Designing a minibinder for a WD40 repeat protein

The target is a WD40 repeat domain-containing protein from Verrucomicrobiaceae.

Target sequence: MNFTNPSVRLVDEACYSFGSADNRCRYPVEVNLSEGFRPSSVLGLLVDDVPTIVVGSGGTGGGHDDSLLRLGAVIYFVVGRHVCRFSLGMDRLDWTLATDEYACFGIHHCQVHDCLISHGELAICRFSPDGEILWSAGGADIFSEGFALHDDFIEAVDFNGRRYRFDHATGRPMDR

Starting binder sequence: LNITATADFDAGTITAELDDGYTLKEIIVPIPQDDKITAAIEFYDPDGNFRVYHAQVVRDGDEQTATVKEAPYR

Here is the predicted structure of the unmutated complex.
Amino acid sequence: MNFTNPSVRLVDEACYSFGSADNRCRYPVEVNLSEGFRPSSVLGLLVDDVPTIVVGSGGTGGGHDDSLLRLGAVIYFVVGRHVCRFSLGMDRLDWTLATDEYACFGIHHCQVHDCLISHGELAICRFSPDGEILWSAGGADIFSEGFALHDDFIEAVDFNGRRYRFDHATGRPMDR
Amino acid sequence: LNITATADFDAGTITAELDDGYTLKEIIVPIPQDDKITAAIEFYDPDGNFRVYHAQVVRDGDEQTATVKEAPYR
């Protein structure tokens, strides 16, 4: 185990059957956030290439570049509509948090404001390191066409090209 | 890939037709609206790869206009 900087990656486990002994890759910890129903999104977390935890959730999506955010010894990662926090040194899932009713596209850290932001299909959400939603903001349509953190606002673009600017502290709409 | 999307505004649903060899998995409508239906169309391509497109159908009188585009990855 790498005590200072273990490698981490998410892998797609779409064929994983929770509670089954017959999976090709076995995870010592299984978390099905779909409450016993078949999840629509399943991702495995590998730490130093060792299968560590597999998580299933409702919602759309597989792993991609914005699905995993590492801050020191802490990993935030997305599975379906949930954001999960994982402590590397303890190999411990700290909490899970549904940040969107449908799908979370990514997790972002703003250094200027020291805030954690999730970009979801229906909602832009600020959450705390303790797993609390601080605010959640929606739009007139799905946030499918763009997302960017700026020093002075959070930008999202919906399906029709409408641009939204949200205040980091409050989530309220801002003028240009 | 050609996806044809048609809405039933009374039911609040979208029907999608895909090219041969593509397999529809699910159509999900996150926001129902009176004259606009937006959906995620989940499917598998002929190689078995999972893919998602977004479709929006807008009603203007007795006309429907569909916009279909691949959902972006982040």

All structures and binding outcomes here are computed predictions, not measurements.

We begin with T38M. The binder's T38, on a strand, hydrogen bonds to the target's D141 and rests against I142. The variant is expected to be a weaker binder, so the starting design remains the parent. Methionine reaches target I142 and F159 but gives up the hydrogen bond, probably a poor trade here.

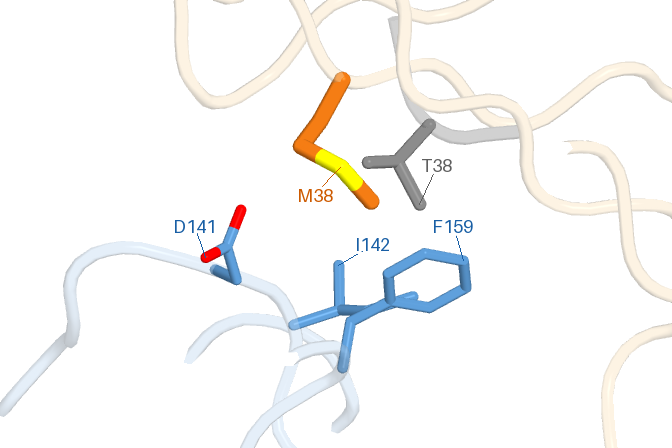
T38M near target D141, I142 and F159, with the old side chain gray, the new one orange and target residues blue. Only one of the repeated predictions is pictured each time, with dashes for its possible hydrogen bonds; some don't hold up in repeat predictions, and the text doesn't count them.

Round two pairs I28M with P72K. Strand residue I28 lies against the target's Y102, and loop residue P72 against its S144. The pair ranks higher and becomes the parent. M28 now touches target T60, while K72 hydrogen bonds to the backbone of target E145. Binder V29 and K69 also gain hydrogen bonds, to target Y102 and F159. These polar contacts may explain the gain, though neither substitution can be credited alone.

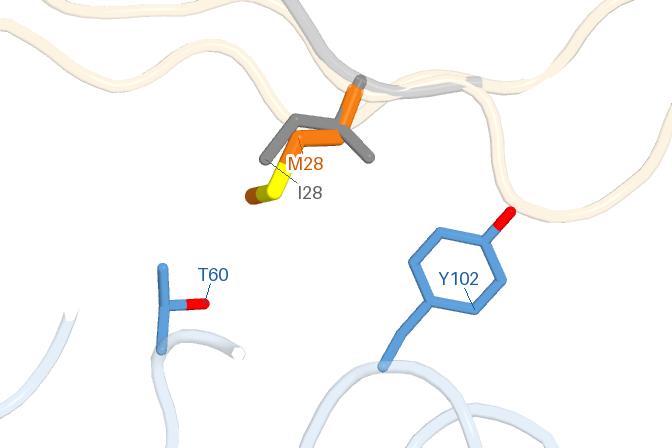
I28M with target T60 and Y102.

Next comes P32Q, at a strand position with no lasting contact to the target. It is predicted to be advantageous, and we carry it forward. Glutamine makes no stable contact either, but binder Q56 gains a hydrogen bond to target N160. The effect looks indirect: replacing proline restores a backbone NH and may let the strand settle better.

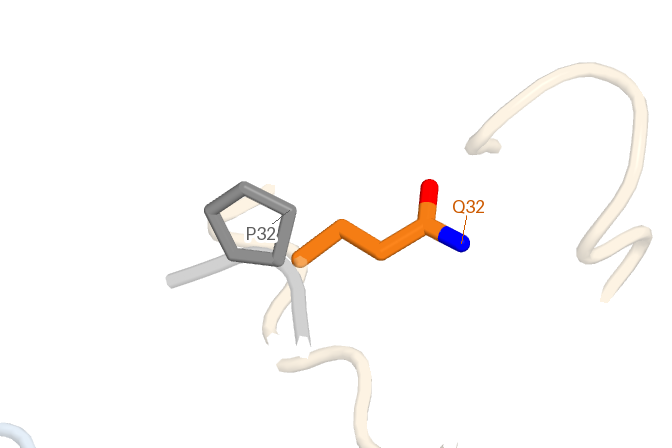
P32Q, with no target residue near enough to draw.

Round four tries E42N. The binder's E42 sits against target T60 and hydrogen bonds to the backbone of G61. The variant ranks about level with the parent, which stays. The shorter asparagine only grazes T60 and loses the bond, suggesting that this contact contributes little.

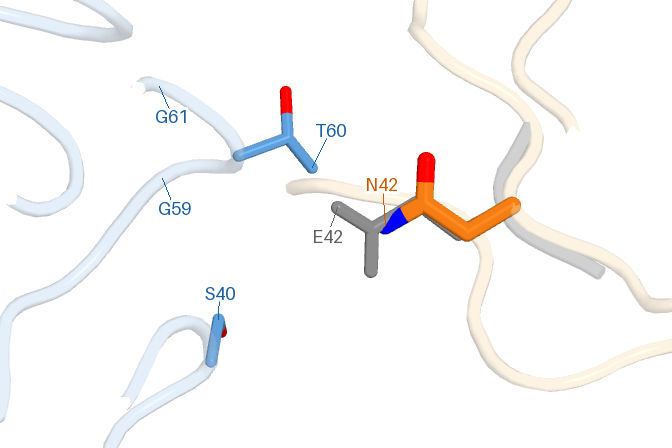
E42N with target S40, G59, T60 and G61.

With K72Y, we replace the lysine that hydrogen bonds to the backbone of target E145. This is expected to reduce affinity sharply. Tyrosine lies along target S144, E145 and G146 without that bond, and its binder neighbor Y73 shifts from G146 to H64. A flexible, positive side chain probably suits this spot beside a glutamate better than a bulky ring.

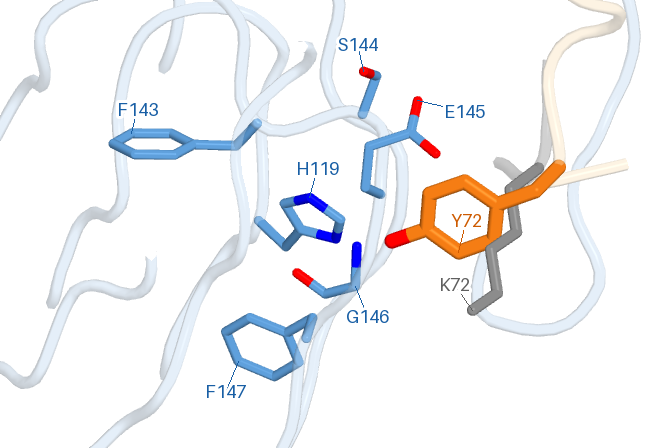
K72Y with target H119, F143, S144, E145, G146 and F147.

Round six is K69W. The binder's K69 forms a salt bridge with target E145, lies against F159 and hydrogen bonds to that residue's backbone. The substitution is predicted to be severely damaging. The variant cannot be placed reliably on the target, so we have no new contacts to read. Lysine offers a greasy stem and a charged tip, and losing that combination is the likely cost.

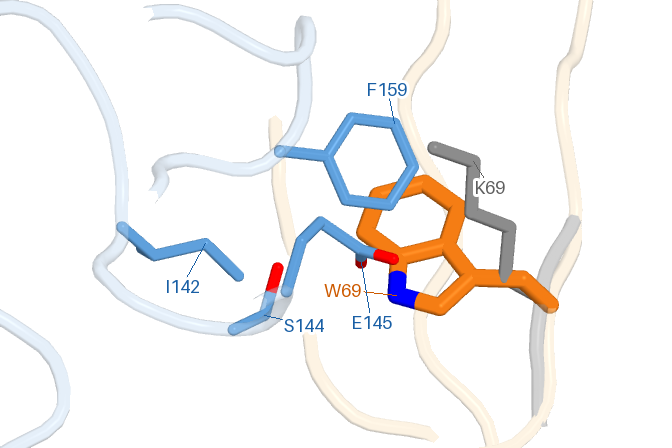
K69W overlaid on the parent's pose, with target I142, S144, E145 and F159.

Now consider V29Q, in a binder loop where valine touches target Y102. Predicted affinity is essentially unchanged, and we keep the parent. Glutamine still touches Y102 and hydrogen bonds to its backbone, while a few contacts elsewhere slip away. The position seems to accept polar and nonpolar side chains alike.

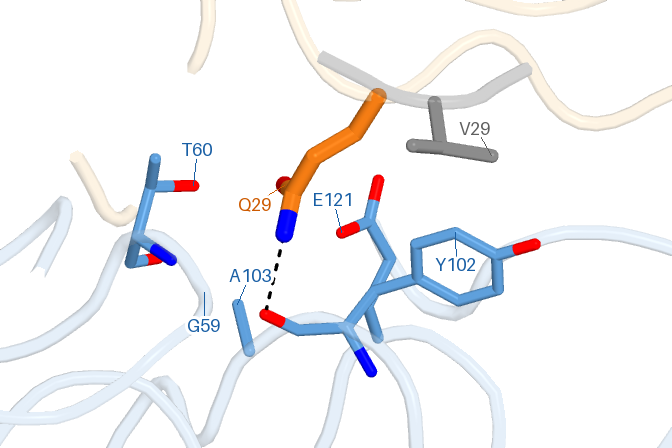
V29Q with target G59, T60, Y102, A103 and E121.

In round eight, Q56L replaces a strand glutamine that hydrogen bonds to target D141 and N160 and leans on F159. The result is far inferior by the score. Leucine keeps only the F159 contact. Putting a branched hydrocarbon beside an aspartate and an asparagine, with nothing to satisfy their polar groups, is probably costly.

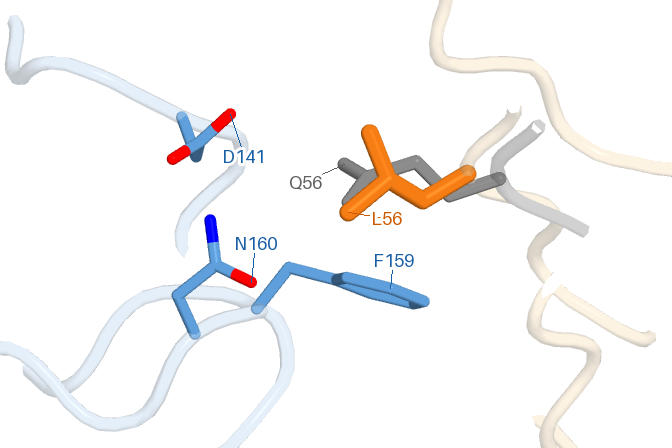
Q56L with target D141, F159 and N160.

We turn to Y73W. This loop tyrosine nestles among target F105, H119, S144 and G146, and hydrogen bonds to the backbone of F147. Tryptophan is predicted to be tolerated, without displacing the parent. It spreads onto target H64 and E145 and trades the F147 bond for one to D66. Either ring apparently fills the site adequately, and a wider footprint earns nothing extra.

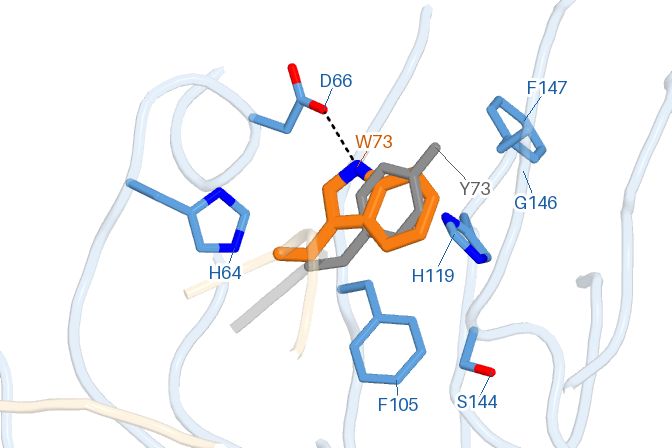
Y73W with target H64, D66, F105, H119, S144, G146 and F147.

Round ten combines Y44F/F50L, both on binder strands. Y44 has no persistent target contact, while F50 covers target G61 and G62. The pair ranks alongside the parent and is set aside. Neither new residue holds a contact with the target, so covering those glycines appears dispensable, although small gains elsewhere may compensate.

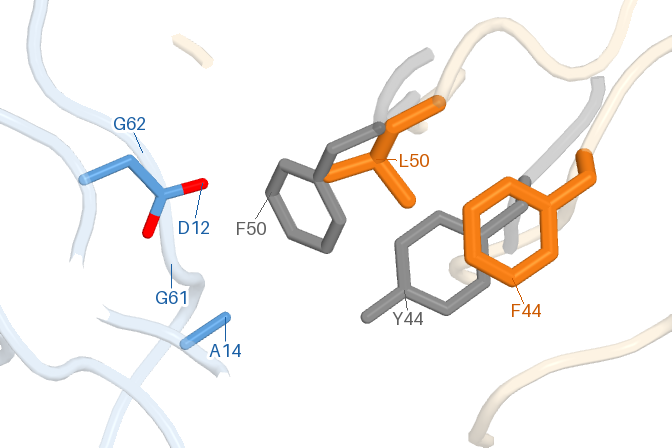
Y44F/F50L with target D12, A14, G61 and G62.

Then we have E26I, at a strand glutamate that only brushes the target's S40. This variant ranks lower. Isoleucine has no lasting target contact, and binder Q56 loses its bond to target N160. That bond also vanishes in tolerated variants, so the contacts do not really explain the drop.

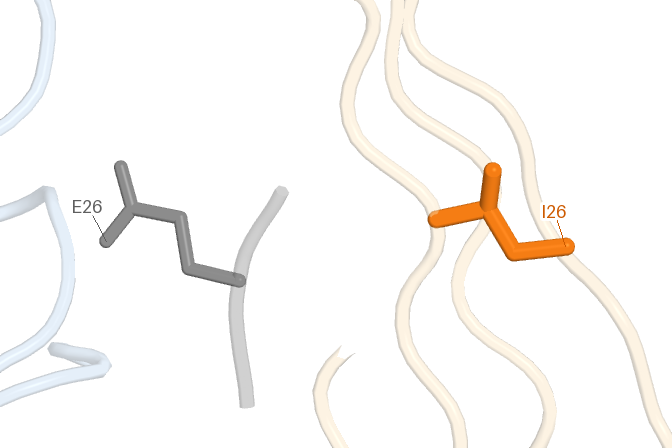
E26I with the old binder overlaid on the new pose and no target residue close enough to draw.

Round twelve brings I31V/A40L. The binder's I31 presses against target Y102 and L122, and its A40 just reaches target T60 and E121. We get what is expected to be a much weaker binder. Valine only skims target L122 and I142, while leucine sits against T60 and E121. Thinner hydrophobic contact at 31, greasy bulk beside polar residues at 40, or both could be responsible.

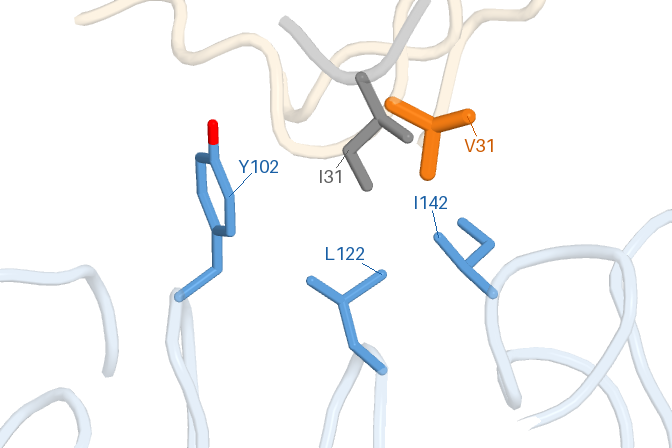
I31V with target Y102, L122 and I142.

Q33I alters a strand glutamine that hydrogen bonds to the backbone of target A140. It is predicted to be damaging, and the parent stands. Isoleucine makes no regular contact with the target. Its side chain cannot hydrogen bond, which plausibly accounts for the loss.

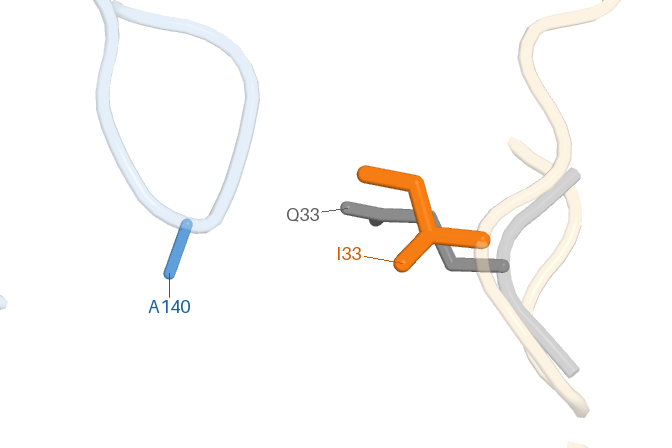
Q33I with target A140.

Round fourteen joins E42I/K69L. Binder E42 contacts target T60 and G61, while K69 pairs with target E145 and engages F159. The variant ranks far lower. No dependable binding arrangement emerges. Given the tryptophan result, losing the lysine is the natural suspect, but this pair cannot separate the two substitutions.

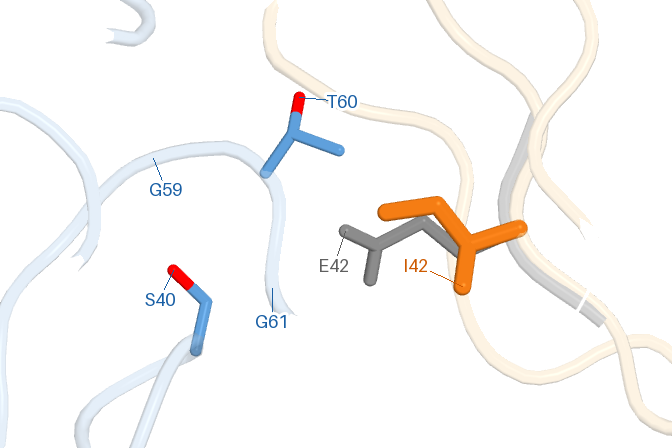
E42I overlaid on the parent's pose, with target S40, G59, T60 and G61.

Next is K36R/Q56S. The binder's K36 makes a salt bridge with target D141, and its Q56 bonds to D141 and N160 while touching F159. Together they are neutral by the score, so the parent stays. Arginine keeps the bridge and adds a bond to the backbone of target A140. Serine retains only F159, but binder T38 now bonds to D141. Losing the glutamine's bonds can evidently be absorbed, perhaps because serine is small and polar, or because these neighbors compensate.

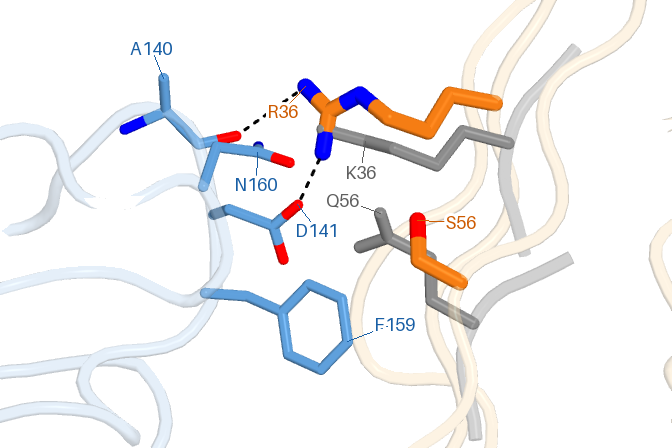
K36R/Q56S with target A140, D141, F159 and N160.

Round sixteen tests T38L. In this parent, the binder's T38 touches only target I142. Predicted affinity holds steady, and we keep threonine. Leucine reaches target I142 and F159, just as methionine did. This time there is no threonine hydrogen bond to lose, which may explain the different outcome; in neither case does added bulk help.

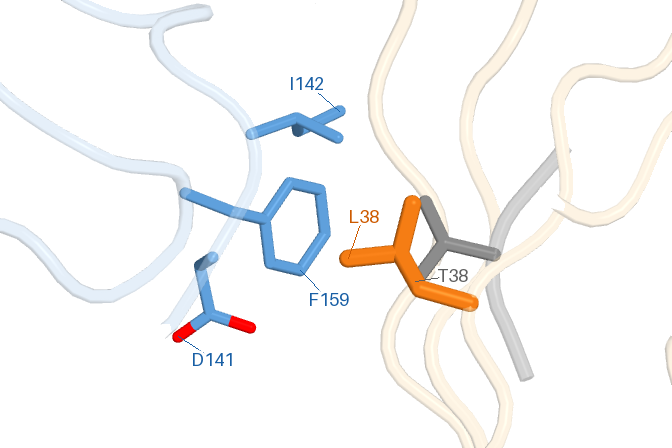
T38L with target D141, I142 and F159.

With A40D, we change the binder's strand alanine that lightly contacts target T60 and E121. The substitution is expected to enhance affinity and gives us a new parent. Aspartate hydrogen bonds to T60, and binder Y73 gains a backbone bond to target H64. Those gains seem to outweigh both a negative charge close to E121 and the loss of binder H54's bond to that glutamate.

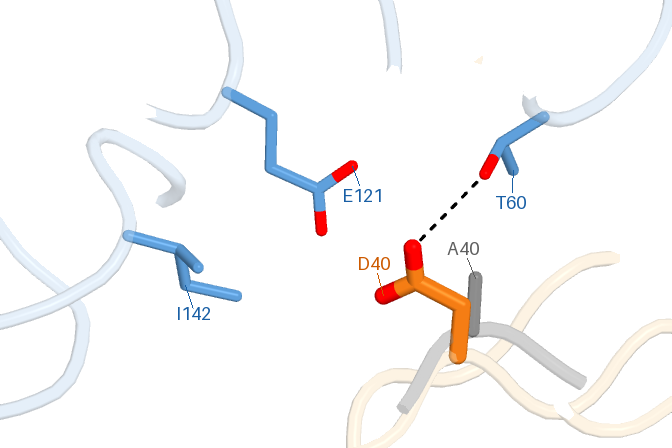
A40D with target T60, E121 and I142.

Round eighteen takes E42I by itself, where the binder's glutamate now touches only target T60. It is predicted to be tolerated, with no gain, so the parent is retained. Isoleucine keeps the same contact. Although the parent has changed, this points to K69L as the main problem in the earlier pair.

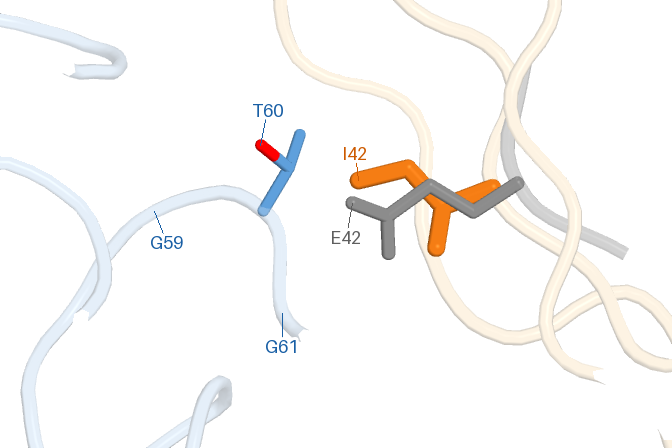
E42I with target G59, T60 and G61.

The best design overall carries I28M/P32Q/A40D/P72K. It ranks far higher than the start, and its interface is predicted with confidence.

Final binder sequence: LNITATADFDAGTITAELDDGYTLKEIMVPIQQDDKITADIEFYDPDGNFRVYHAQVVRDGDEQTATVKEAKYR

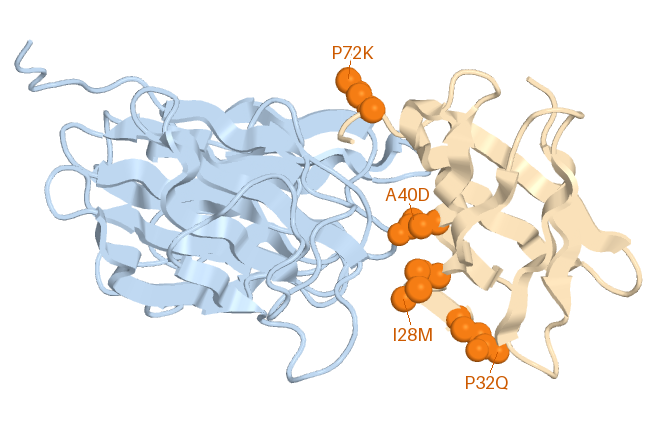
The final complex, with the target pale blue, the binder pale orange and side chains that differ from the start as orange spheres.

So what does this target want? The predictions favor polar partners along its stretch from A140 to E145. Above all, they favor lysine at binder position 69, serving target E145 and F159, and lysine at 72, reaching the E145 backbone. Near target D141, they favor a positive residue at binder 36 and a polar one at 56. Glutamine is preferred to isoleucine at binder 33 and to proline at 32, and aspartate at binder 40 suits target T60.

The modelled hydrophobic contact comes largely from binder M28, P30 and I31 against target Y102, L122 and I142, and from an aromatic ring at binder 73 beside target F105 and H119. Binder positions 29, 42, 44 and 50 appear forgiving. The predictions argue against hydrophobic or aromatic replacements at binder 26, 33, 56, 69 and 72, and against shrinking 31 while putting leucine at 40. On this surface, they favor matching the target's charges and hydrogen-bonding groups over simply covering more of it.